Researcher: What is the target, and where on it does the binder sit?

Modeller: The target is ribonuclease VapC from Nocardia, the toxin half of a toxin–antitoxin pair; the chain used here may be only one domain of it. The binder is a nanobody. Every structure and every outcome we discuss is a model's computed estimate, not a measurement, so whether any design really binds is unknown. Numbers run sequentially along each chain, not by an antibody scheme.

Target sequence: MTVYLDTNILIRHFTQDPPEMGRRATAFLAESETLFLPDLILAETVYVLQSVYQVPRPQVAALSRALIGSRNIATDDLALLIRAVDVYEHHRLSFADAYLVALAESDPGSAVASFDKGIGKVGTARRIEPVP

Starting binder sequence: QVQLQESGGGLVQAGGSLRLSCAASGTISSVSTTGWYRQAPGKERELVAGIFGNVPTNYADSVKGRFTISRDNAKNTVYLQMNSLKPEDTAVYYCAVFILDVSSPFPYTDYWGQGTQVTVSS

Here is the predicted structure of the unmutated complex.
């Protein structure tokens, strides 16, 4: 049976706050065999780590890689997420924007509609800006 | 491998202040949970304060409002500012870092300092 991970489980594990819930979350993650991490939950976790706990970007990326690289955690498209985390870490983009870049890279002939010029500056995905 | 160096302990009168420092040797590139723990004679070791990222996560009820945990990322150092010290704060204080192993992200690898004595005289 697939068990879908909630953001709060991940945050309790990473922060150990409160310690009792952190210990329980850590044990659950270590002992479970069929966990699934939805892309949306990864994105929310990145946001909470960066915005709420003020974790530096390289460290948020390292935690994200640890999650998606775990053998007991399945994801929909691991290669996509690996690339999204790489873009997030090395470019000054939100994770959502980095995810869009990774999607566009994986889909030949696609583009990202965005007002954020930073998406185009990655250099690997076409950005189109809506006209007046 | 991480090595932790505590400093700032000593003898102080009640009502006084001390600032403990926990400096990590080497590069800590992984995200870590850092905590200050203390153990008084005849008592179990207890968590005093914890920090994750740059945000304090825990304070023992007995130290709330008096102690402040903080991190200086540039110096790779975590501090415990201890104000309004009481004789009951007398203990050996330990710094501990729990590091996520990127190859096995769920068991933390823990590193502990050797401890620094804090003695608060009445």
């Amino acid at each position: 049976m697939t068990v879908y991970l909630d953001t709060n489980i991940l945050i309790r594990h990473f922060t150990q706050d409160p310690p009792e819930m952190g210990r329980r979350a850590t044990a659950f993650l270590a002992e479970s065999e069929t966990l699934f991490l939805p892309d949306l939950i990864l994105a929310e976790t990145v946001y909470v780590l960066q915005s709420v706990y003020q974790v530096p970007r390289p460290q948020v990326a390292a935690l994200s890689r640890a999650l998606i690289g775990s053998r007991n955690i399945a994801t929909d498209d691991l290669a996509l997420l690996i690339r999204a985390v790489d873009v997030y870490e090395h470019h000054r983009l939100s994770f959502a924007d980095a995810y869009l870049v990774a999607l566009a890279e994986s889909d030949p002939g696609s583009a990202v509609a965005s007002f954020d010029k930073g998406i185009g500056k990655v250099g690997t995905a076409r950005r189109i800006e809506p006209v007046p | 491998q991480v090595q932790l160096q505590e400093s700032g302990g000593g003898l102080v009168q009640a009502g006084g202040s001390l600032r403990l420092s926990c400096a990590a040797s080497g590069t800590i590139s992984s995200v870590s949970t850092t905590g200050w723990y203390r153990q008084a004679p005849g008592k179990e070791r207890e968590l005093v304060a914890g920090i994750f990222g740059n945000v304090p996560t825990n304070y023992a009820d007995s130290v709330k409002g008096r102690f402040t945990i903080s991190r200086d990322n540039a110096k790779n150092t975590v501090y415990l500012q201890m104000n309004s010290l009481k004789p009951e704060d007398t203990a050996v204080y330990y710094c501990a870092v729990f590091i996520l192993d990127v190859s096995s992200p769920f068991p933390y690898t823990d590193y502990w300092g050797q401890g620094t004595q804090v003695t608060v005289s009445s």

The site is a largely nonpolar surface built from helices and the loops between them. Target Leu29, Ala30, Leu49, Leu63 and Ala66 supply greasy patches, Phe14 and Tyr53 add aromatic rings, and Gln16, Asp17 and Asn72 bring polarity. In the starting model, binder Phe52 and Val55 in CDR2 cover the Tyr53 side, while Phe106 in CDR3 sits against His13, Leu29 and Ala30. This starting design is the first incumbent.

Researcher: Round one pairs two neighbours in CDR2, Phe52 to Leu and Gly53 to Lys. Favourable or unfavourable for binding?

Modeller: Unfavourable, by prediction, so the incumbent stays. Phe52 lies against target Phe14, Thr15, Leu49, Tyr53 and Val55, and Gly53 just grazes Tyr53 and Val55. The variant's modelled pose is too uncertain to read new contacts from. Leucine is smaller and has no aromatic ring, which may cost some of that cover, but the two edits can't be separated.

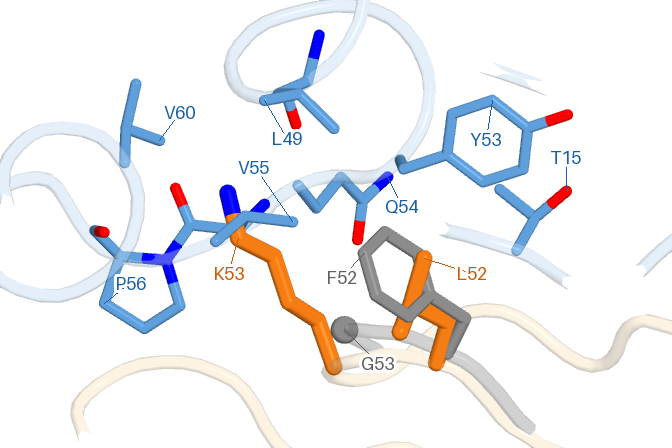
Phe52 to Leu and Gly53 to Lys, laid onto the earlier design's pose, near target Thr15, Leu49, Tyr53 and Gln54; old side chains are gray, new ones orange and target residues blue. Only one of the repeated predictions is pictured each time, with dashes for its possible hydrogen bonds; only those that persist from model to model count as bonds in the text.

Researcher: Round two has Phe52 to Leu again, now with Leu100 to Phe in CDR3. Real talk, is that bad news for binding?

Modeller: Yes, predicted binding suffers, and neither edit is kept. In the incumbent, Leu100 rests on target Phe14, which Phe52 also touches. The model gives no reliable placement for the new pair. Perhaps an added ring at 100 doesn't make up for the one removed at 52, but that is only a guess.

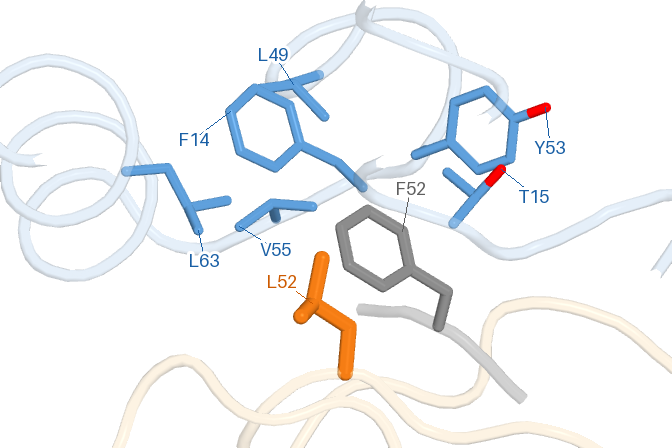
Phe52 to Leu beside target Phe14, Thr15, Leu49 and Tyr53.

Researcher: Round three takes Thr57 to Glu in CDR2 and Tyr108 to Arg in CDR3. Does the variant weaken or strengthen the association?

Modeller: It weakens it, according to the prediction, and the incumbent stands. Thr57 packs against target Asp17 and Tyr53; Tyr108 only brushes Gln16. The new contacts can't be trusted, but glutamate would bring a negative charge towards Asp17, also negative, which plausibly hurts. What arginine contributes is unclear.

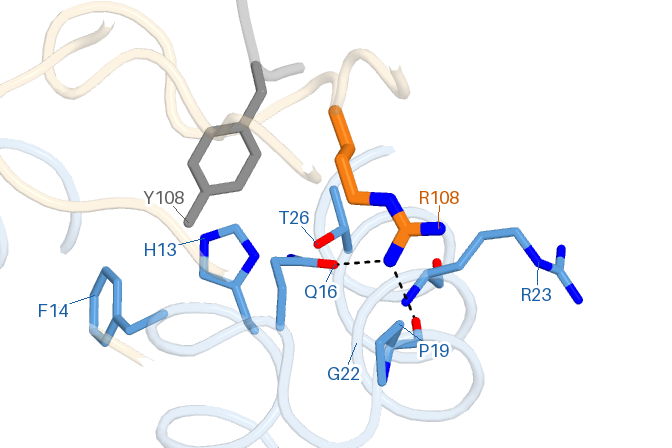
Tyr108 to Arg near target His13, Phe14, Gln16 and Thr26.

Researcher: Round four sets Phe52 to Leu beside Val102 to Thr in CDR3. Affinity-enhancing, affinity-reducing or neutral?

Modeller: Affinity-reducing, as predicted, so both edits are dropped. Val102 merely skims target Ala66 in the incumbent, whereas Phe52 has five target neighbours. With no dependable pose for the variant, the likelier cost is the lost ring at 52, though threonine's extra polarity beside an alanine could contribute.

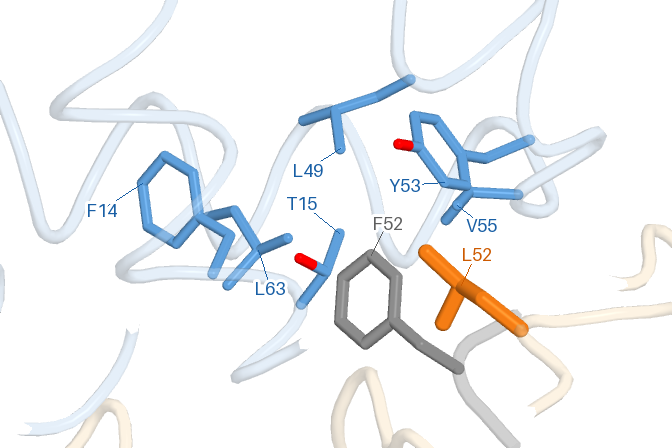
Phe52 to Leu beside target Phe14, Leu49, Tyr53 and Val55.

Researcher: Round five changes two CDR1 residues, Ser29 to Asp and Thr33 to Lys. What is the binding consequence?

Modeller: Enhanced binding, by prediction, and both edits carry forward into a new incumbent. Thr33's side chain hydrogen-bonds to the backbone of target Phe14; Lys33's does the same with the backbone of Thr15. Asp29 now grazes Ala62, where Ser29 had no lasting contact. Phe106 loses its packing on Ser70. Lysine's long polar chain probably helps it keep a hydrogen bond, but contacts this similar don't really explain the gain.

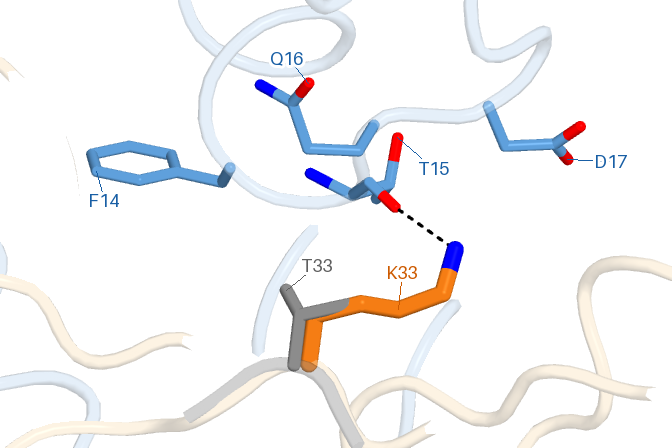
Thr33 to Lys near target Phe14, Thr15, Gln16 and Asp17.

Researcher: Round six alters adjacent CDR3 residues, Pro105 to Ser and Phe106 to Leu. Favourable or unfavourable?

Modeller: Unfavourable in the model's estimate; the incumbent is unchanged. Pro105 had packed on target Ala66, and Ser105 finds no steady partner. Phe106 had covered His13, Leu29, Ala30 and Ile73, while Leu106 keeps only Leu29. Val102 picks up Ala66, but Val31 loses target Val55 and Leu100 loses Leu63. The smaller side chains probably leave nonpolar surface uncovered, with the blame shared between them.

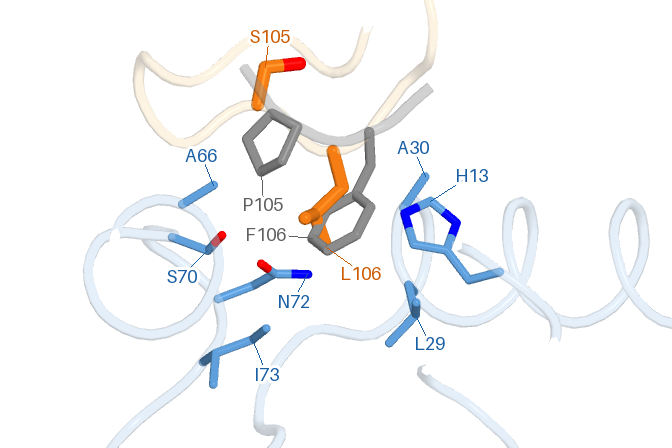
Pro105 to Ser and Phe106 to Leu near target His13, Leu29, Ala30 and Ala66.

Researcher: Round seven stays in CDR2 with Val55 to Trp and Asn58 to His. Real talk, bad news for binding?

Modeller: Yes, and by a wide margin: predicted binding falls sharply, and the incumbent remains. Binder Val55 packs on target Tyr53 and Gln54, and Asn58 hydrogen-bonds to Asp17. The variant's pose is too doubtful to show what replaces them. Tryptophan may simply be too bulky for valine's place, but histidine at 58 could equally be at fault.

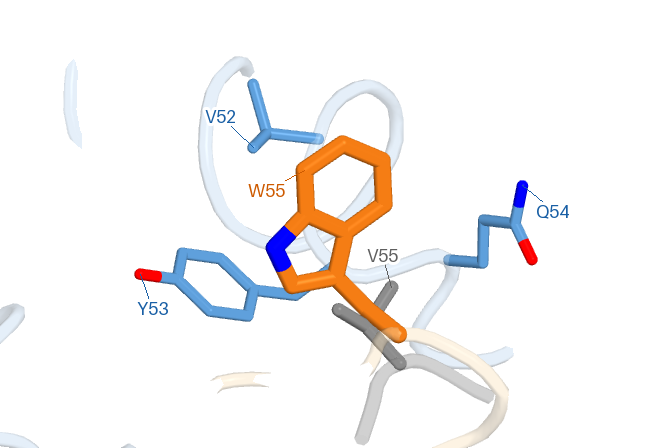
Val55 to Trp near target Val52, Tyr53 and Gln54.

Researcher: Round eight puts Val55 to Leu together with Tyr108 to Asp. Weaker or stronger association?

Modeller: Much weaker, the prediction says, and neither edit survives. Tyr108 now packs on target His13 and Gln16, and binder Val55 still holds Tyr53 and Gln54. No trustworthy contacts emerge for the replacements. Aspartate swaps a large aromatic side chain for a small charged one, a likely loss, but leucine's share is unknown.

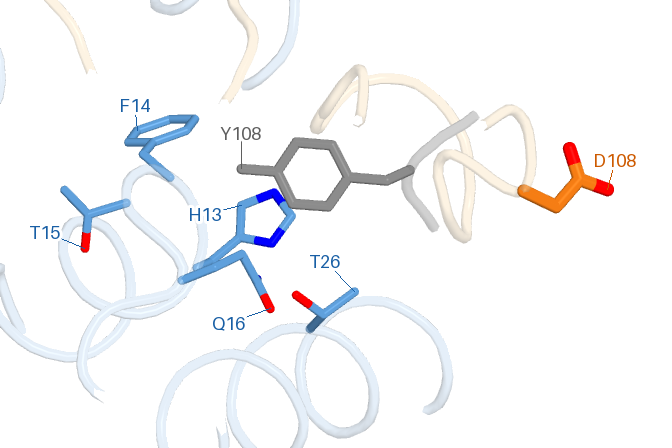
Tyr108 to Asp, laid onto the earlier design's pose, near target His13, Phe14, Gln16 and Thr26.

Researcher: Round nine makes two CDR3 residues leucine, Phe106 to Leu and Tyr108 to Leu. Enhancing, reducing or neutral?

Modeller: Neutral, as far as the model can tell, so the incumbent is kept. That is surprising on contacts alone. Leu106 again retains only target Leu29, Leu108 has no steady partner in place of His13 and Gln16, and Val31 loses target Val55. The listed contacts don't explain why so little changes overall.

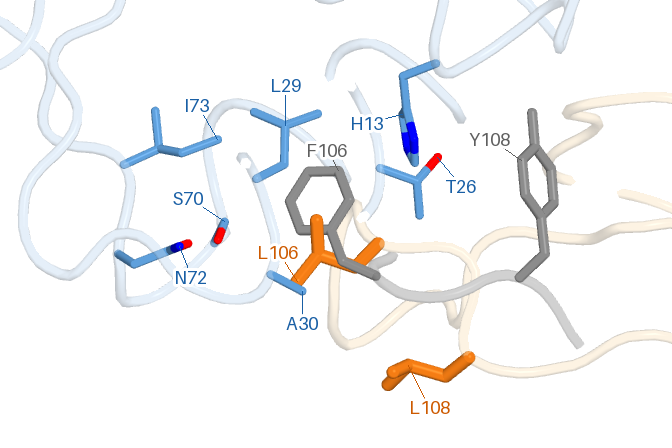
Phe106 to Leu and Tyr108 to Leu near target His13, Thr26, Leu29 and Ala30.

Researcher: Round ten returns to CDR2 for Gly53 to His and Val55 to Gly. What is the consequence?

Modeller: Strongly reduced binding, by prediction; both edits are discarded. Gly53 barely meets target Tyr53 and Val55, while binder Val55 packs on Tyr53 and Gln54. The new arrangement is unresolved, but glycine has no side chain to supply that packing, a probable part of the loss. Histidine's effect can't be isolated.

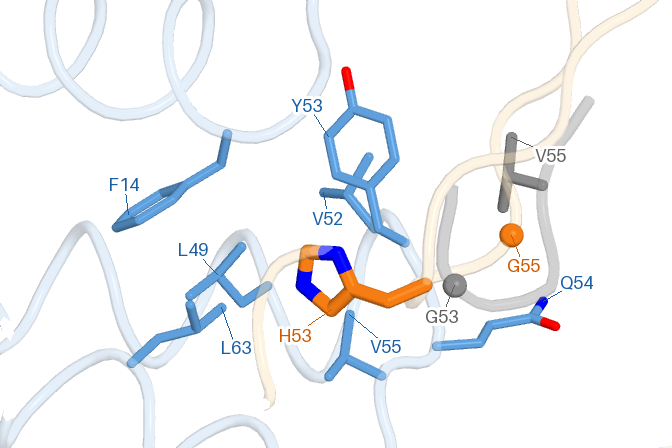
Gly53 to His and Val55 to Gly, laid onto the earlier design's pose, near target Leu49, Tyr53, Gln54 and Val55.

Researcher: Round eleven has Val55 to Gly once more, with Lys33 to Pro in CDR1. Favourable or unfavourable?

Modeller: Very unfavourable, in prediction, and the incumbent holds. Lys33's side chain hydrogen-bonds to the backbone of target Thr15, and proline's nonpolar side chain can't do that. Glycine at 55 again removes a packing side chain. Both probably matter, but the pose is too unsure to divide the damage.

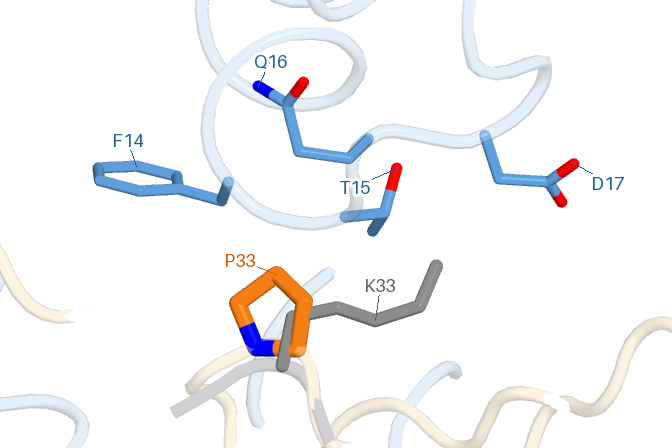
Lys33 to Pro, laid onto the earlier design's pose, near target Phe14, Thr15, Gln16 and Asp17.

Researcher: Round twelve joins Ser30 to Met in CDR1 with Phe106 to Trp in CDR3. Real talk, is it bad news?

Modeller: No, good news: predicted binding rises, and both edits enter the new incumbent. Ser30 only skimmed target Gln59 and Ala62, while Met30 packs on Ala62 and Leu63. Trp106 keeps Phe106's four neighbours, His13, Leu29, Ala30 and Ile73, then adds Leu67 and a hydrogen bond to Asn72. Val31 gives up target Val55. Larger nonpolar side chains likely suit this greasy surface, though the pair shares the credit.

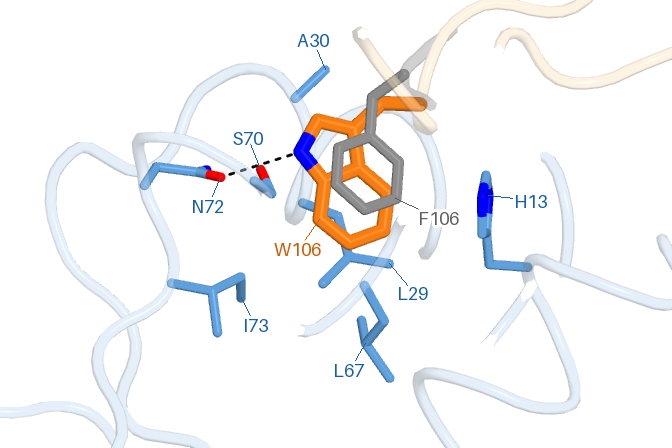
Phe106 to Trp near target His13, Leu29, Leu67 and Asn72.

Researcher: Round thirteen brings in two valines, Lys33 to Val and Tyr108 to Val. Does that weaken or strengthen the association?

Modeller: It weakens it greatly, by prediction, so the incumbent stays. Tyr108's side chain had hydrogen-bonded to the backbone of target His13 and Phe14 and packed on His13 and Gln16; Val108 just touches Thr26. Val33 does pack on Thr15 and Gln16, which Lys33 only grazed. Valine's side chain can't hydrogen-bond, so the loss at 108 is a reasonable suspect, though not a proven one.

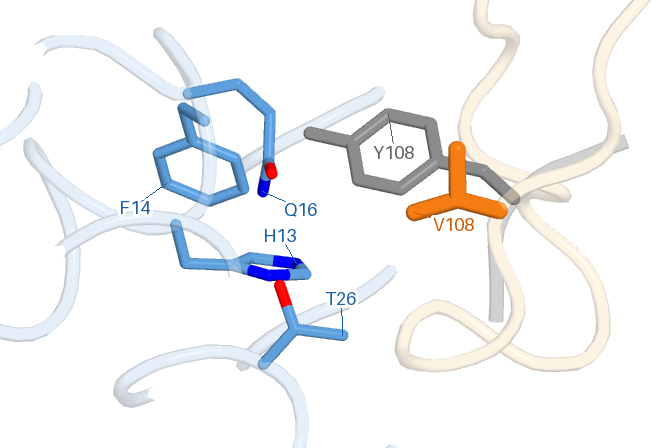
Tyr108 to Val near target His13, Phe14, Gln16 and Thr26.

Researcher: Round fourteen combines Thr57 to Asp with Pro105 to Gly. How would you classify it?

Modeller: Affinity-reducing, on the model's estimate, and neither edit is taken up. Asp57 still packs on target Asp17, but now sets like charges close together, which probably repels. Gly105 loses Pro105's backbone hydrogen bond to His13 and its packing on Ala66 and Ser70. Trp106 also drops its hydrogen bond to Asn72. Either edit could be responsible.

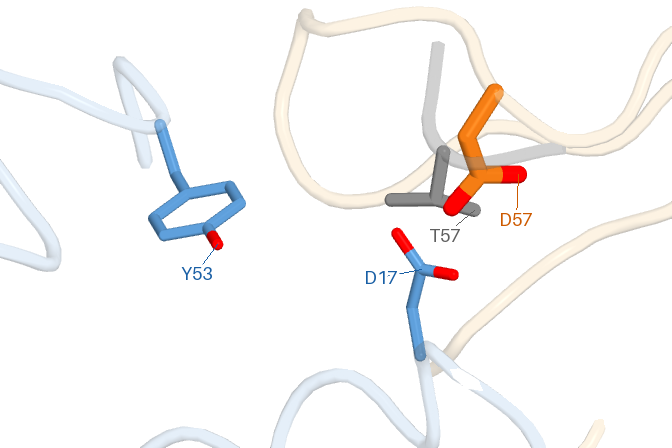
Thr57 to Asp near target Asp17 and Tyr53.

Researcher: Round fifteen couples Asn54 to Gly in CDR2 with Pro107 to Ile in CDR3. Summarise the consequence.

Modeller: Greatly enhanced binding, as predicted, and both edits join the new incumbent. Gly54 gives up Asn54's packing on target Gln54 but keeps the backbone-to-backbone hydrogen bonding with Tyr53, which needs no side chain. Binder Val55 now packs on Gln54, and Tyr108 gains a hydrogen bond to Gln16. Residue 107 has no steady target contact before or after. These modest shifts don't account for so large a gain.

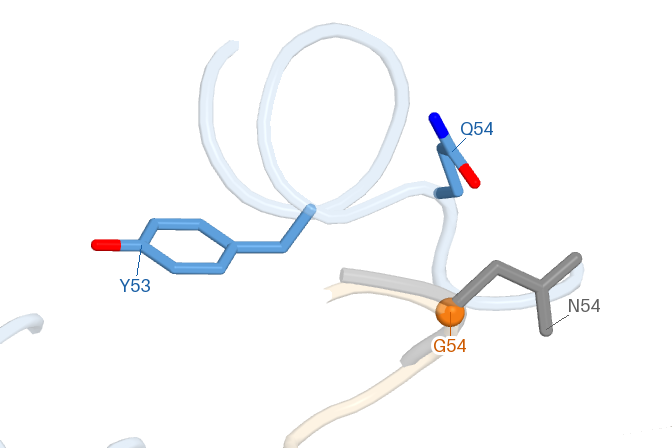
Asn54 to Gly near target Tyr53 and Gln54.

Researcher: Round sixteen edits Asp29 to Asn in CDR1 and Asn58 to Phe in CDR2. Favourable or unfavourable?

Modeller: Highly unfavourable, the prediction says; the incumbent is retained. Residue 29 grazes target Gln59 and Ala62 either way. Asn58, however, loses its hydrogen bond to Asp17, and Phe58 finds no steady contact. Ser32 also loses its hydrogen bond to the backbone of Phe14. Phenylalanine's nonpolar side chain can't replace the bond to Asp17, a likely part of the cost.

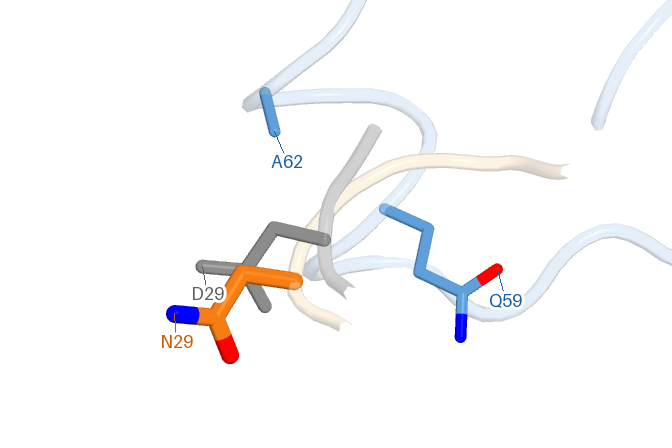
Asp29 to Asn near target Gln59 and Ala62.

Researcher: Round seventeen changes Leu100 to Asn and Tyr108 to Arg, both in CDR3. Real talk, bad news?

Modeller: Yes, predicted binding suffers, and both edits are left out. Asn100 still packs on target Phe14. Arg108 keeps its packing on Gln16 but loses Tyr108's hydrogen bonds to Gln16 and the backbone of His13, along with the packing on His13. Lys33 regains a hydrogen bond to the backbone of Thr15. Losing an aromatic, hydrogen-bonding side chain at 108 may outweigh that, though asparagine is less greasy against Phe14 too.

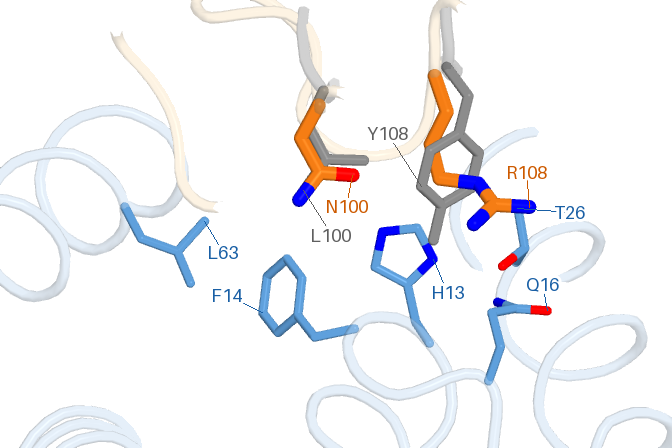
Leu100 to Asn and Tyr108 to Arg near target His13, Phe14, Gln16 and Leu63.

Researcher: Round eighteen pairs Thr57 to Asn with Tyr108 to His. Weaker or stronger association?

Modeller: Weaker, by prediction, so the incumbent is unchanged. Asn57 still packs on target Asp17. His108 only brushes His13, Gln16 and Thr26, without Tyr108's hydrogen bonds or firm packing. Histidine is aromatic but smaller, so reduced reach is a plausible reason, with Asn57's part unsettled.

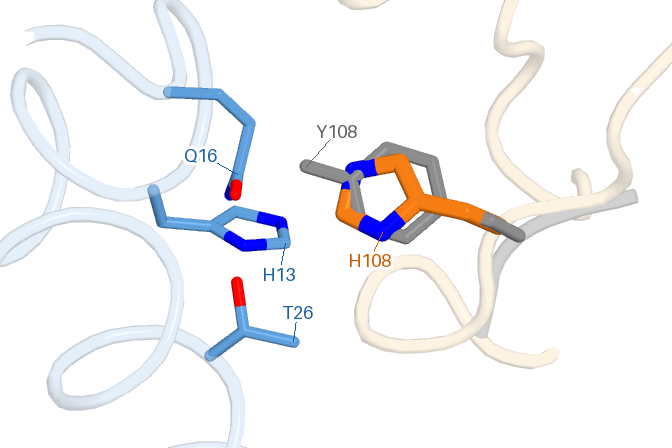
Tyr108 to His near target His13, Gln16 and Thr26.

Researcher: Which design finishes as the overall best?

Modeller: The round-fifteen incumbent, predicted to bind far better than the start. It carries Ser29 to Asp, Ser30 to Met, Thr33 to Lys, Asn54 to Gly, Phe106 to Trp and Pro107 to Ile.

Final binder sequence: QVQLQESGGGLVQAGGSLRLSCAASGTIDMVSKTGWYRQAPGKERELVAGIFGGVPTNYADSVKGRFTISRDNAKNTVYLQMNSLKPEDTAVYYCAVFILDVSSPWIYTDYWGQGTQVTVSS

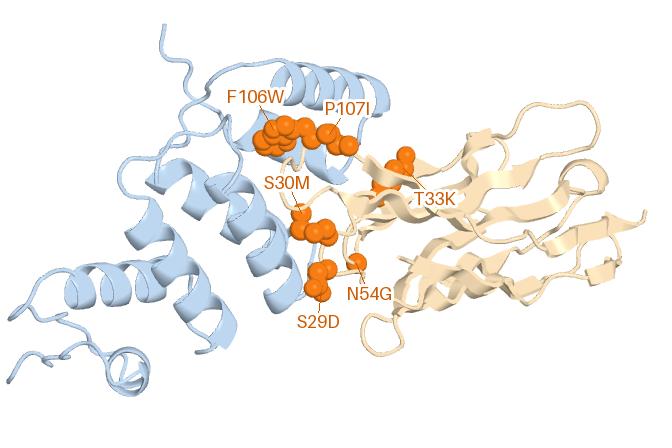
The whole final complex, with the target pale blue, the binder pale orange and the side chains that differ from the start as orange spheres.

Researcher: So what does this target want from a binder?

Modeller: The predictions favour broad nonpolar cover with a few well-placed polar contacts. At 106, a large aromatic such as tryptophan spans target Leu10, His13, Leu29, Ala30, Leu67 and Ile73 and bonds to Asn72. Leucine there covers less, though its outcome ranged from worse to neutral depending on its partner. Met30 adds greasy contact with Ala62, Leu63 and Ala66.

In CDR2, the predictions favour keeping phenylalanine at 52 and compact valine at 55; tryptophan, leucine and glycine at 55 all came with large predicted losses. Gly54 keeps the backbone pairing with target Tyr53. Near Asp17, they favour Thr57 and the hydrogen-bonding Asn58, and advise against acids at 57, although uncharged asparagine fared no better.

Tyr108 seems valuable for both its ring and its hydrogen bonds: arginine, aspartate, valine and histidine all appear in weaker variants, and only the leucine pairing came out neutral. Pro105 and Leu100 also look worth keeping, as does a polar, hydrogen-bonding side chain at 33.

Researcher: How firmly should those lessons be held?

Modeller: Loosely. Every round changed two residues at once, so no single edit's effect is isolated. Repeated losses at 52, 55 and 57 make those positions more suspect, but the gains from Asp29 with Lys33, and from Gly54 with Ile107, remain largely unexplained by contacts.